# Changes to a minibinder against a ModE-family regulator

The target was a ModE-family transcriptional regulator from Spirochaetales, or possibly one domain of it.

Target sequence: MDLKLKIYFVDEEGEKFMGAGVLWLLEGIRRHGSIRKAAKEMNLSYAKAHMMMRRLEESLGRQVLSRRKGGEAREGAVLTEYGEGFVETYLTFENEIKHFSKGSFAKFVARMDERFPE

Starting binder sequence: MRRRRRSLEDIVLDELDRLIRAAEQDQDDADEDEIREARRETAEALDANGYDGDNEEADEYRDAASDGIDMDGDVDLKALRRLRRRVRRRKRRR

The predicted pose of the binder on its target:
């Protein structure tokens, strides 16, 4: 018997704007400096990836990405200072929830075994 | 090193079959790790078989699949089944 958790944030209307998929995309953008390359790595359309980032920023009220400037005319993206902090804080939060839930689940199993011993 | 190259249709049908099976098992709520693994492996297979970069048909699949897959584990099973049926039809026509 295992516990499975899905963790995601919803806005005022109950619409998801942050979870494992958005986290995966943010990590890919950090590695590649490009939304297009990160989306390709996930087999995700560029349009969908861009919409996920726009929804995230709208829900947070802060910019998570900024334009990557260079000598080339290609469009790139990097995480802002806020975006980096958000990812790090989200990972800490997610880890804390998962660790707490494992302990709580172990207590559930133990209490069931106490109630219904063989 | 070189294996028989897989068609675009064969590669994407493998992903669609995998995702539809996962969603049917969990009542339209597939495991996010299973979705991530399927998406990553399919991207690698497309790349290895010459469908990387600016391949228009591969991009059409990515767009259509994105309407049926929430990367957080929510799956639109009807959309994925419709897409699978479309890809199967294209494969038969060559």
């Amino acid at each position: 018997m295992d516990l499975k958790l899905k963790i995601y944030f919803v806005d005022e209307e109950g619409e998801k704007f942050m979870g494992a998929g958005v986290l995966w995309l943010l990590e890919g953008i950090r590695r590649h400096g490009s939304i297009r390359k990160a989306a390709k790595e996930m087999n995700l359309s560029y349009a969908k990836a861009h919409m996920m980032m726009r929804r995230l920023e709208e829900s947070l009220g802060r910019q998570v990405l900024s334009r990557r400037k260079g000598g080339e005319a290609r469009e790139g993206a990097v995480l802002t200072e806020y975006g980096e902090g958000f990812v790090e804080t989200y990972l800490t939060f997610e880890n804390e929830i998962k660790h707490f839930s494992k302990g709580s689940f172990a207590k559930f199993v133990a209490r069931m075994d106490e109630r219904f011993p063989e | 090193m070189r294996r028989r190259r897989r068609s675009l249709e064969d590669i994407v049908l493998d992903e669609l079959d995998r995702l539809i099976r996962a969603a049917e098992q969990d009542q339209d709520d597939a495991d996010e790790d299973e979705i991530r693994e399927a998406r990553r492996e399919t991207a690698e297979a497309l790349d290895a078989n010459g469908y990387d970069g600016d391949n228009e048909e591969a991009d059409e699949y990515r767009d259509a699949a994105s309407d049926g897959i929430d990367m957080d584990g929510d799956v639109d099973l009807k959309a994925l089944r419709r897409l699978r049926r479309r890809v199967r039809r294209r494969k038969r026509r060559r």

All structures and binding outcomes described here were computed predictions, and none was measured.

1. Under R36T+D70Y, predicted affinity for the target went down. In the starting binder, R36 on helix 2 hydrogen-bonded to the backbone of target A20 and lay against target W24, while the loop residue D70 formed a salt bridge with target K16. The mutant could not be placed on the target with confidence. Threonine probably lacked the reach of arginine, and tyrosine lacked the charge of aspartate, but either loss could have been responsible. The starting design remained the incumbent.

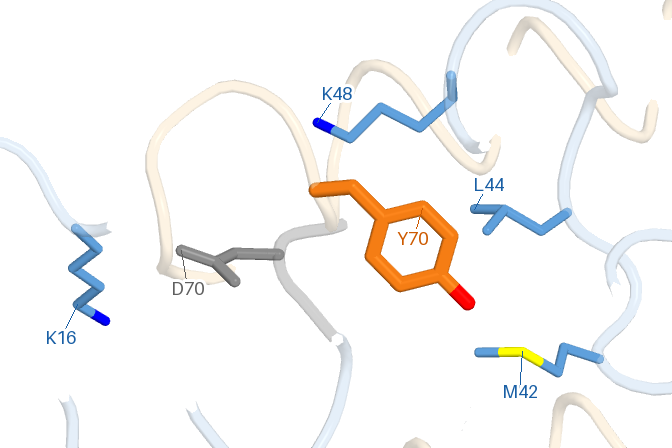
D70Y is overlaid on the earlier design's pose, with the old side chain gray, the new one orange and target K16, M42, L44 and K48 blue. These views use one predicted model apiece and draw its polar contacts as dashes; the discussion ignores those that don't recur across predictions.

2. Under D26N+E37D, the modelled affinity of this binder moved upward. Binder D26, in a loop, had only grazed target K4, and N26 made no lasting contact, nor did either acid at position 37 on helix 2. The gains appeared elsewhere: binder M71 settled against target G21, and the backbone of binder G73 hydrogen-bonded to target K6. Any effect therefore seemed indirect, and contacts at the changed positions did not explain it. Both changes were carried forward.

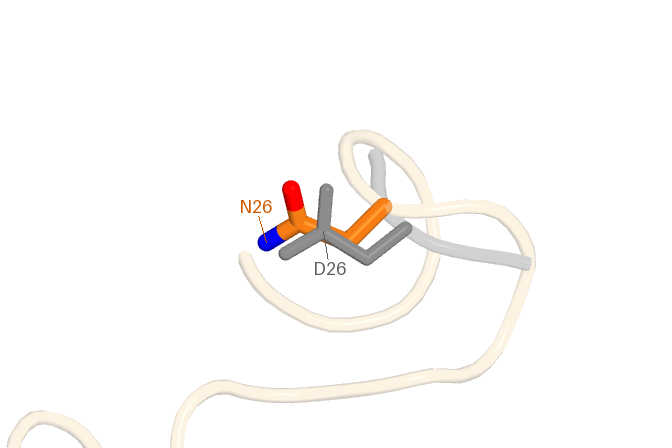
D26N is shown with the old binder laid onto the new pose and no target residue near enough to draw.

3. When introduced into this binder, D29A+E32F+R39I severely impaired predicted binding to the target. In the incumbent, loop residue D29 paired with target K6, and E32 on helix 2 rested on target A20. Binder R39, on the same helix, lay across target W24 and N43 and hydrogen-bonded to the N43 backbone. No reliable complex emerged for the mutant. Alanine could not keep the salt bridge, nor isoleucine the hydrogen bond, though the blame could not be divided among the changes. All were discarded.

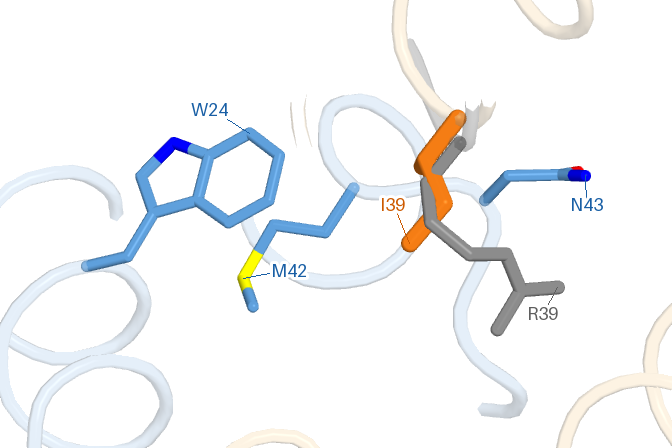
R39I is shown beside target W24, M42 and N43.

4. The R39Y+G73Y mutant showed poorer predicted binding. Binder Y39 still covered target W24 and N43 but lost the hydrogen bond to the N43 backbone. In the loop, binder Y73 kept its backbone bond to target K6 and added packing against target A20 and W24. Other contacts shifted too, with binder D67 gaining a salt bridge to target K48 and binder E32 leaving target A20. The added aromatic surface apparently failed to make up for what the arginine had supplied, and the incumbent stayed.

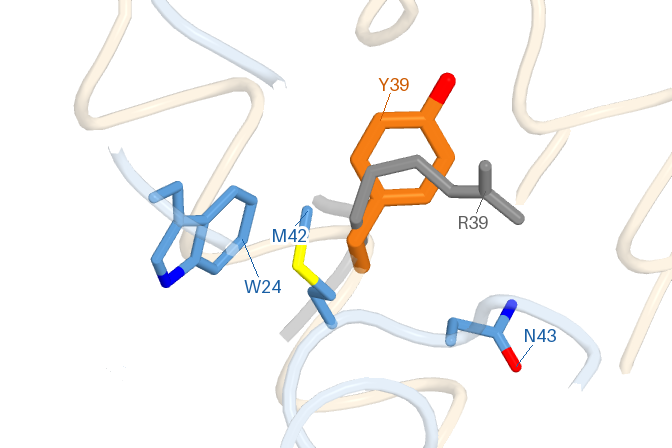
R39Y is shown with target W24, M42 and N43.

5. With Y61Q+M71H on the binder, computed affinity decreased relative to the incumbent. Binder Y61 on helix 3 had brushed target N43, whereas Q61 had no stable partner. Binder M71 had nestled among target G21, W24 and M42. Histidine there contacted target G21 and L44 and made a backbone-to-backbone hydrogen bond with G21, but gave up W24 and M42. A flexible, nonpolar methionine plausibly suited that greasy patch better, although Y61Q may have contributed. Neither change was kept.

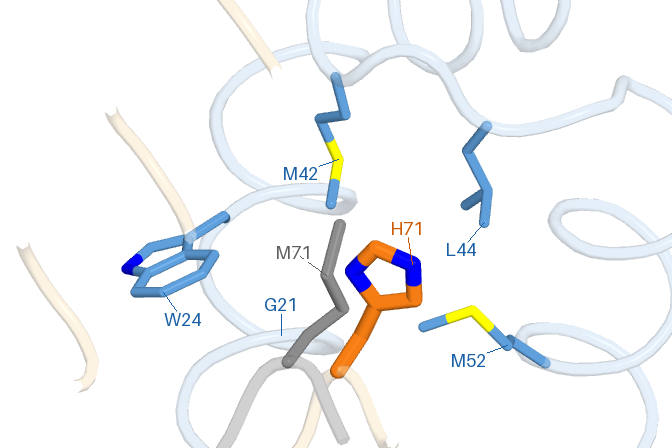
M71H is shown among target G21, W24, M42, L44 and M52.

6. Under A30I+S66T+G73E, predicted affinity for the target went up sharply. On helix 3, binder S66 had leaned on target K48, while T66 met target L44, a natural partner for its extra methyl group. Binder loop position 30 merely traded a glancing contact with target K6 for one with K4, and binder E73 retained the backbone bond to K6. Elsewhere, binder D59 and D63 gained contacts with target S45, and binder M71 shifted from target G21 to A20. Better seating of helix 3 was a reasonable explanation, but no single change could be credited. This mutant became the incumbent.

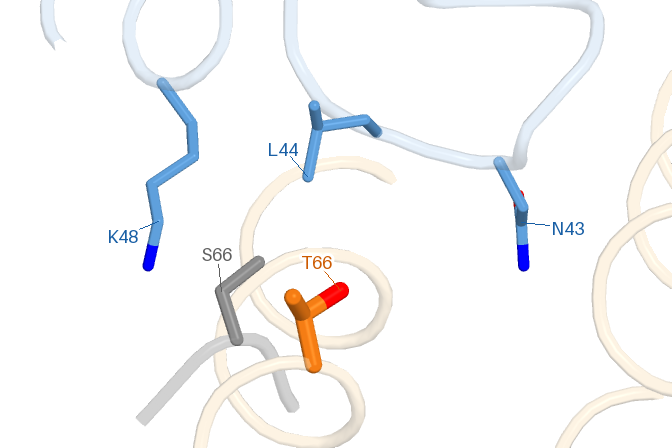
S66T is shown next to target N43, L44 and K48.

7. Under L46H+D63N, the expected affinity of this binder moved steeply downward. Binder L46 on helix 2 had scarcely reached target N43, but D63 on helix 3 had hydrogen-bonded to both the backbone and side chain of target S45 and rested against target K48. The mutant had no dependable placement. Asparagine preserved the size of aspartate while removing its charge and replacing an acceptor with a donor, which may have spoiled the fit to S45. A cost from the histidine could not be excluded, and both changes were dropped.

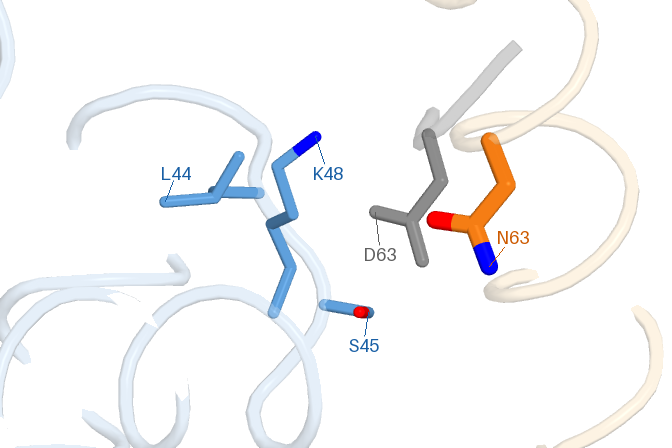
D63N is overlaid on the earlier design's pose beside target L44, S45 and K48.

8. When introduced into this binder, E15Q+R36W greatly impaired modelled binding to the target. Binder E15 on helix 1 had been only marginally in touch with target N43, while binder R36 lay against target W24. With no convincing complex, the new contacts could not be read. Arginine can lay its positive charge over an aromatic ring, and a bulky, neutral tryptophan may have been a poor substitute, though E15Q was not tested separately. The incumbent was retained.

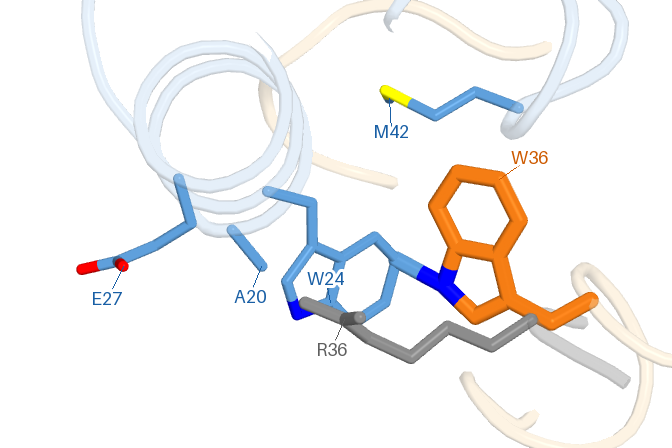
R36W is shown with target A20, W24, E27 and M42.

9. The D29E+A43I mutant showed much poorer predicted binding. In the incumbent, D29 bridged target K4 and K6, whereas the longer E29 held only K6. On helix 2, binder A43 had sat against target N43, and I43 extended to target K40 and E41 as well. The lost salt bridge may have mattered, or the branched isoleucine may have crowded a close approach between the proteins. Neither change went forward.

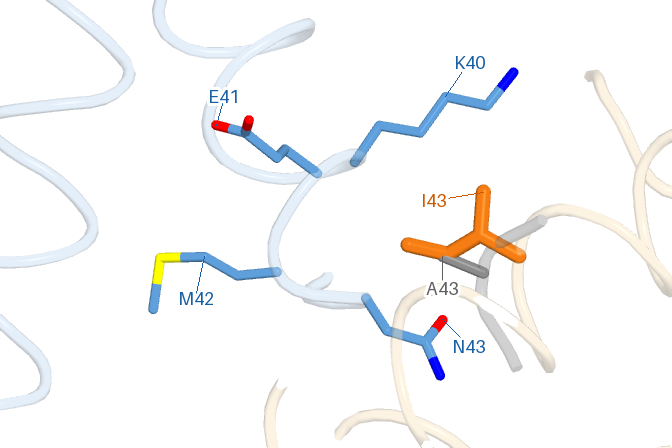
A43I is shown against target K40, E41, M42 and N43.

10. With R39E+R62Y+D63G on the binder, computed affinity decreased greatly relative to the incumbent. Binder R62 on helix 3 had hydrogen-bonded to target N43 and lain along N43 and L44. Together with binder R39 and D63, it had gripped the target loop from N43 to S45. The mutant found no well-defined position, probably because a charge reversal, a rigid ring and a deleted side chain disturbed that whole grip at once. It was set aside.

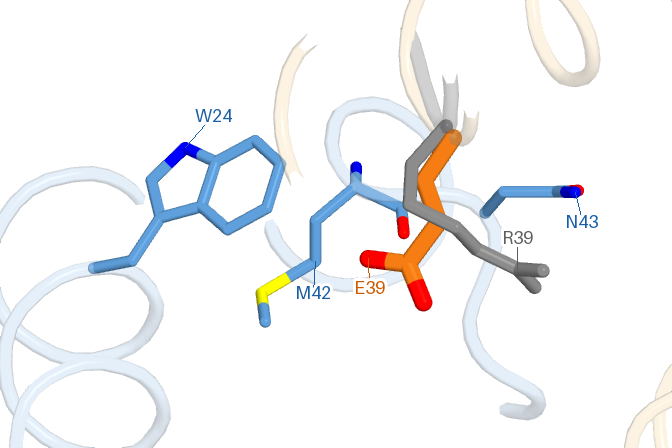
R39E is overlaid on the earlier design's pose near target W24, M42 and N43.

11. Under D29E+L46M+R62Q, predicted affinity for the target went down markedly. Binder E29 again kept target K6 and lost K4, while binder M46 remained as peripheral to target N43 as the leucine had been. Binder Q62 preserved the hydrogen bond and packing with target N43 but no longer reached L44. Both mutants carrying D29E had now fared badly, which cast suspicion on it without clearing the shorter side chain at position 62. The incumbent stood.

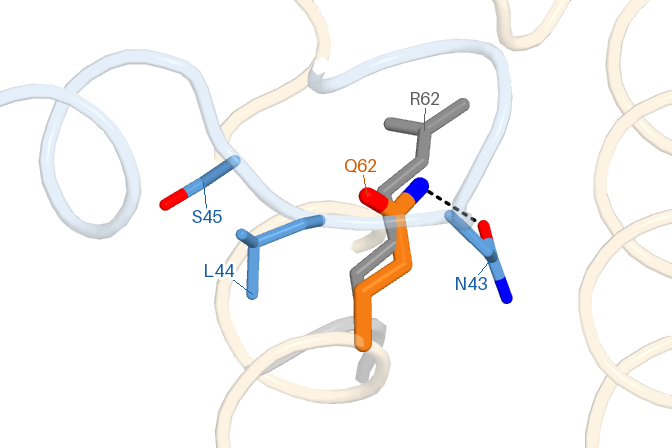
R62Q is shown alongside target N43, L44 and S45.

12. Under D31Q+D72F, the modelled affinity of this binder moved downward. Both changes removed loop acids. Binder D31 had formed a salt bridge with target K4, which Q31 only skimmed. Binder D72 had paired with target K16, hydrogen-bonded to the A20 backbone and contacted Y8 and G19. F72 instead lay on target A20, G21 and W24, with a backbone bond to K6, while binder M71 lost its hold on A20 and W24. The ring seemed to displace the methionine, leaving little to offset the lost charge pairs. The mutant was not kept.

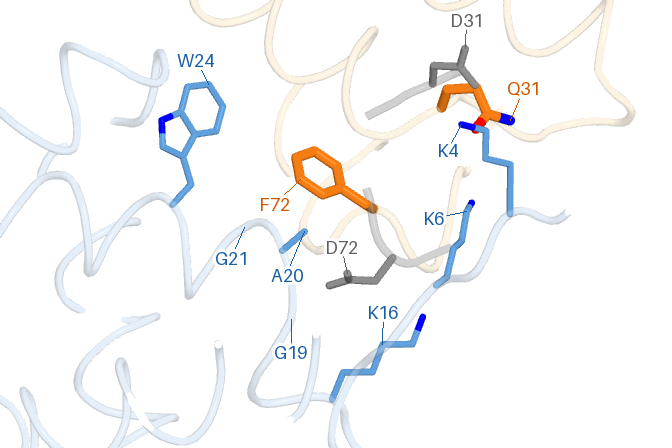
D72F and D31Q are shown with target K4, K6, K16, G19, A20, G21 and W24.

13. When introduced into this binder, R36G+D59E+D67E strongly impaired predicted binding to the target. Binder G36 retained only a trace of the arginine's contact with target W24. On helix 3, binder E59 still met target S45, but E67 lost the salt bridge that D67 had made with target K48. Binder M71 also left target A20 and W24, and binder D63 lost its bond to the S45 backbone. Uncovering W24 and loosening helix 3 probably outweighed new contacts around target N43 and S45. The incumbent was unchanged.

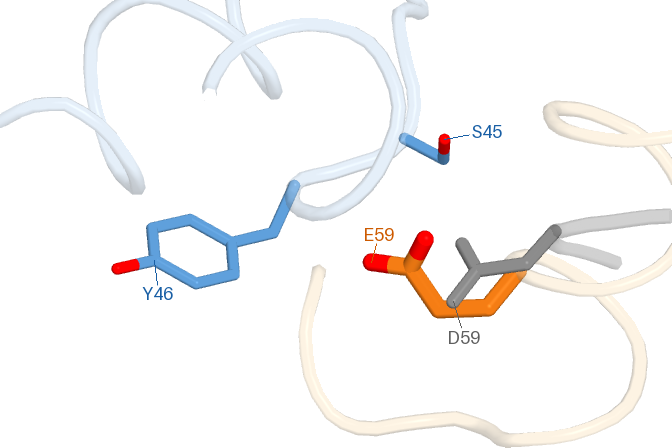
D59E is shown beside target S45 and Y46.

14. The R40V+D59N mutant showed better predicted binding. Binder R40 on helix 2 had made only fleeting contact with target W24 and E41, whereas V40 sat against the W24 ring. Binder N59 contacted target S45 as the aspartate had, and the salt bridge between binder D31 and target K4 disappeared. A compact nonpolar group against the tryptophan was the most visible gain, although removing the charge at position 59 could also have helped. Both changes entered the incumbent.

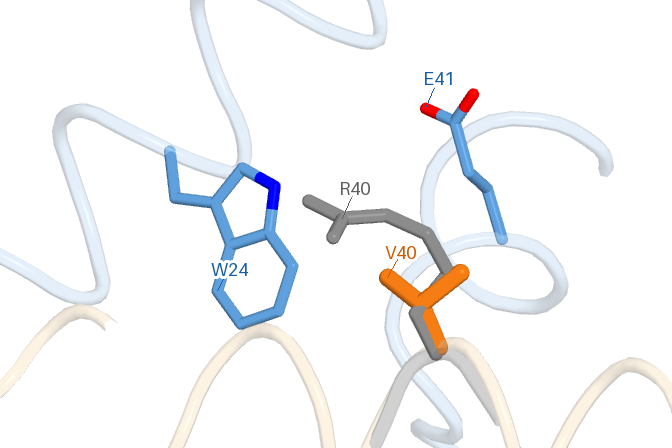
R40V is shown with target W24 and E41.

15. With R39G+D47V on the binder, expected affinity decreased drastically relative to the incumbent. Glycine removed the side chain that had spanned target W24 and N43 and bonded to the N43 backbone. Farther along helix 2, valine removed the charge through which binder D47 had paired with target K40. The mutant could not be positioned reliably, consistent with helix 2 losing anchors in its middle and toward its end. Both changes were rejected.

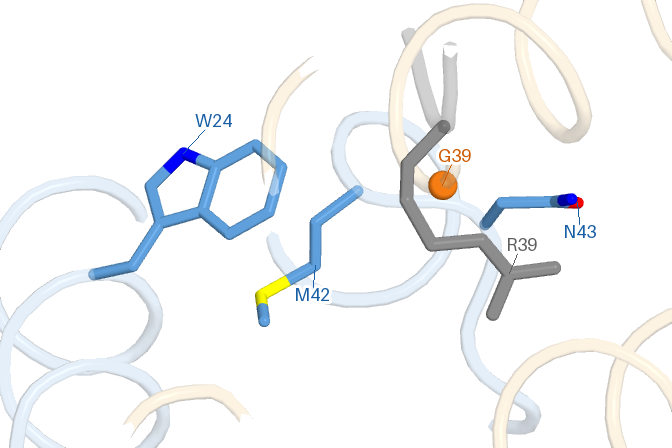
R39G is overlaid on the earlier design's pose with target W24, M42 and N43.

16. Under R2K+R39F, predicted affinity for the target went down a long way. Neither arginine nor lysine at binder position 2, in the N-terminal loop, engaged the target steadily. Binder F39 kept contact with target W24 but lost both the packing and the hydrogen bond at target N43. Because R2K was conservative and outside the interface, R39F was the likelier cause, suggesting that covering W24 alone was insufficient at this position. The incumbent remained.

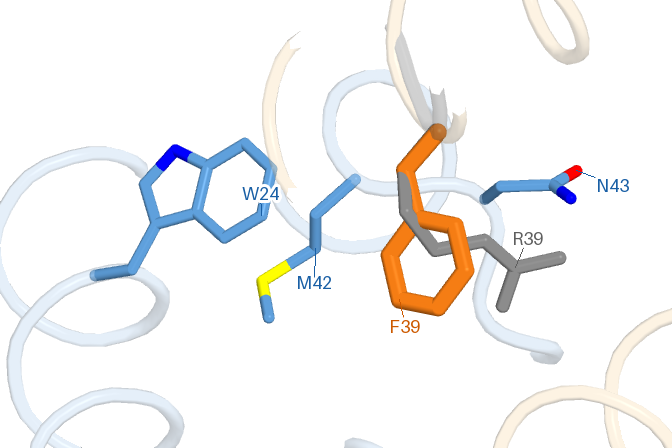
R39F is shown next to target W24, M42 and N43.

The best design overall was mutant 14, which carried D26N+A30I+E37D+R40V+D59N+S66T+G73E. It was predicted to bind far better than the starting design, and its interface was modelled with confidence.

Final binder sequence: MRRRRRSLEDIVLDELDRLIRAAEQNQDDIDEDEIRDARVETAEALDANGYDGDNEEANEYRDAATDGIDMDEDVDLKALRRLRRRVRRRKRRR

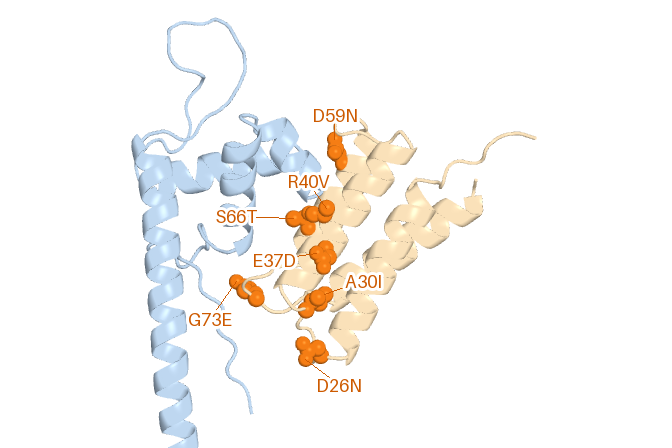
The whole final complex is shown with the target pale blue, the binder pale orange and the side chains that differ from the start as orange spheres.

Taken together, the predictions favored a polar grip on the target loop from N43 to S45. Binder position 39 had the strongest support: arginine both covered target W24 and hydrogen-bonded to the N43 backbone, and every mutant that replaced it fared worse. Binder R62 against target N43 and L44, D63 against target S45 and T66 against target L44 extended that grip. Around target W24, the favored binder side chains were arginine at 36, a compact valine at 40 and a flexible methionine at 71. The target's lysines were best met by aspartates, with binder D29 facing K4 and K6, D47 facing K40, D67 facing K48, and D70 and D72 facing K16.

Because changes always came in groups, these preferences for individual residues remained inferences. The predictions argued against replacing binder arginines 36, 39 and 62 or aspartates 70 and 72 with aromatic rings, lengthening D29 or D67 to glutamate, neutralizing D63 or enlarging A43. They favored small additions of nonpolar surface beside target W24 and L44, with the hydrogen bonds to target N43 and S45 left intact.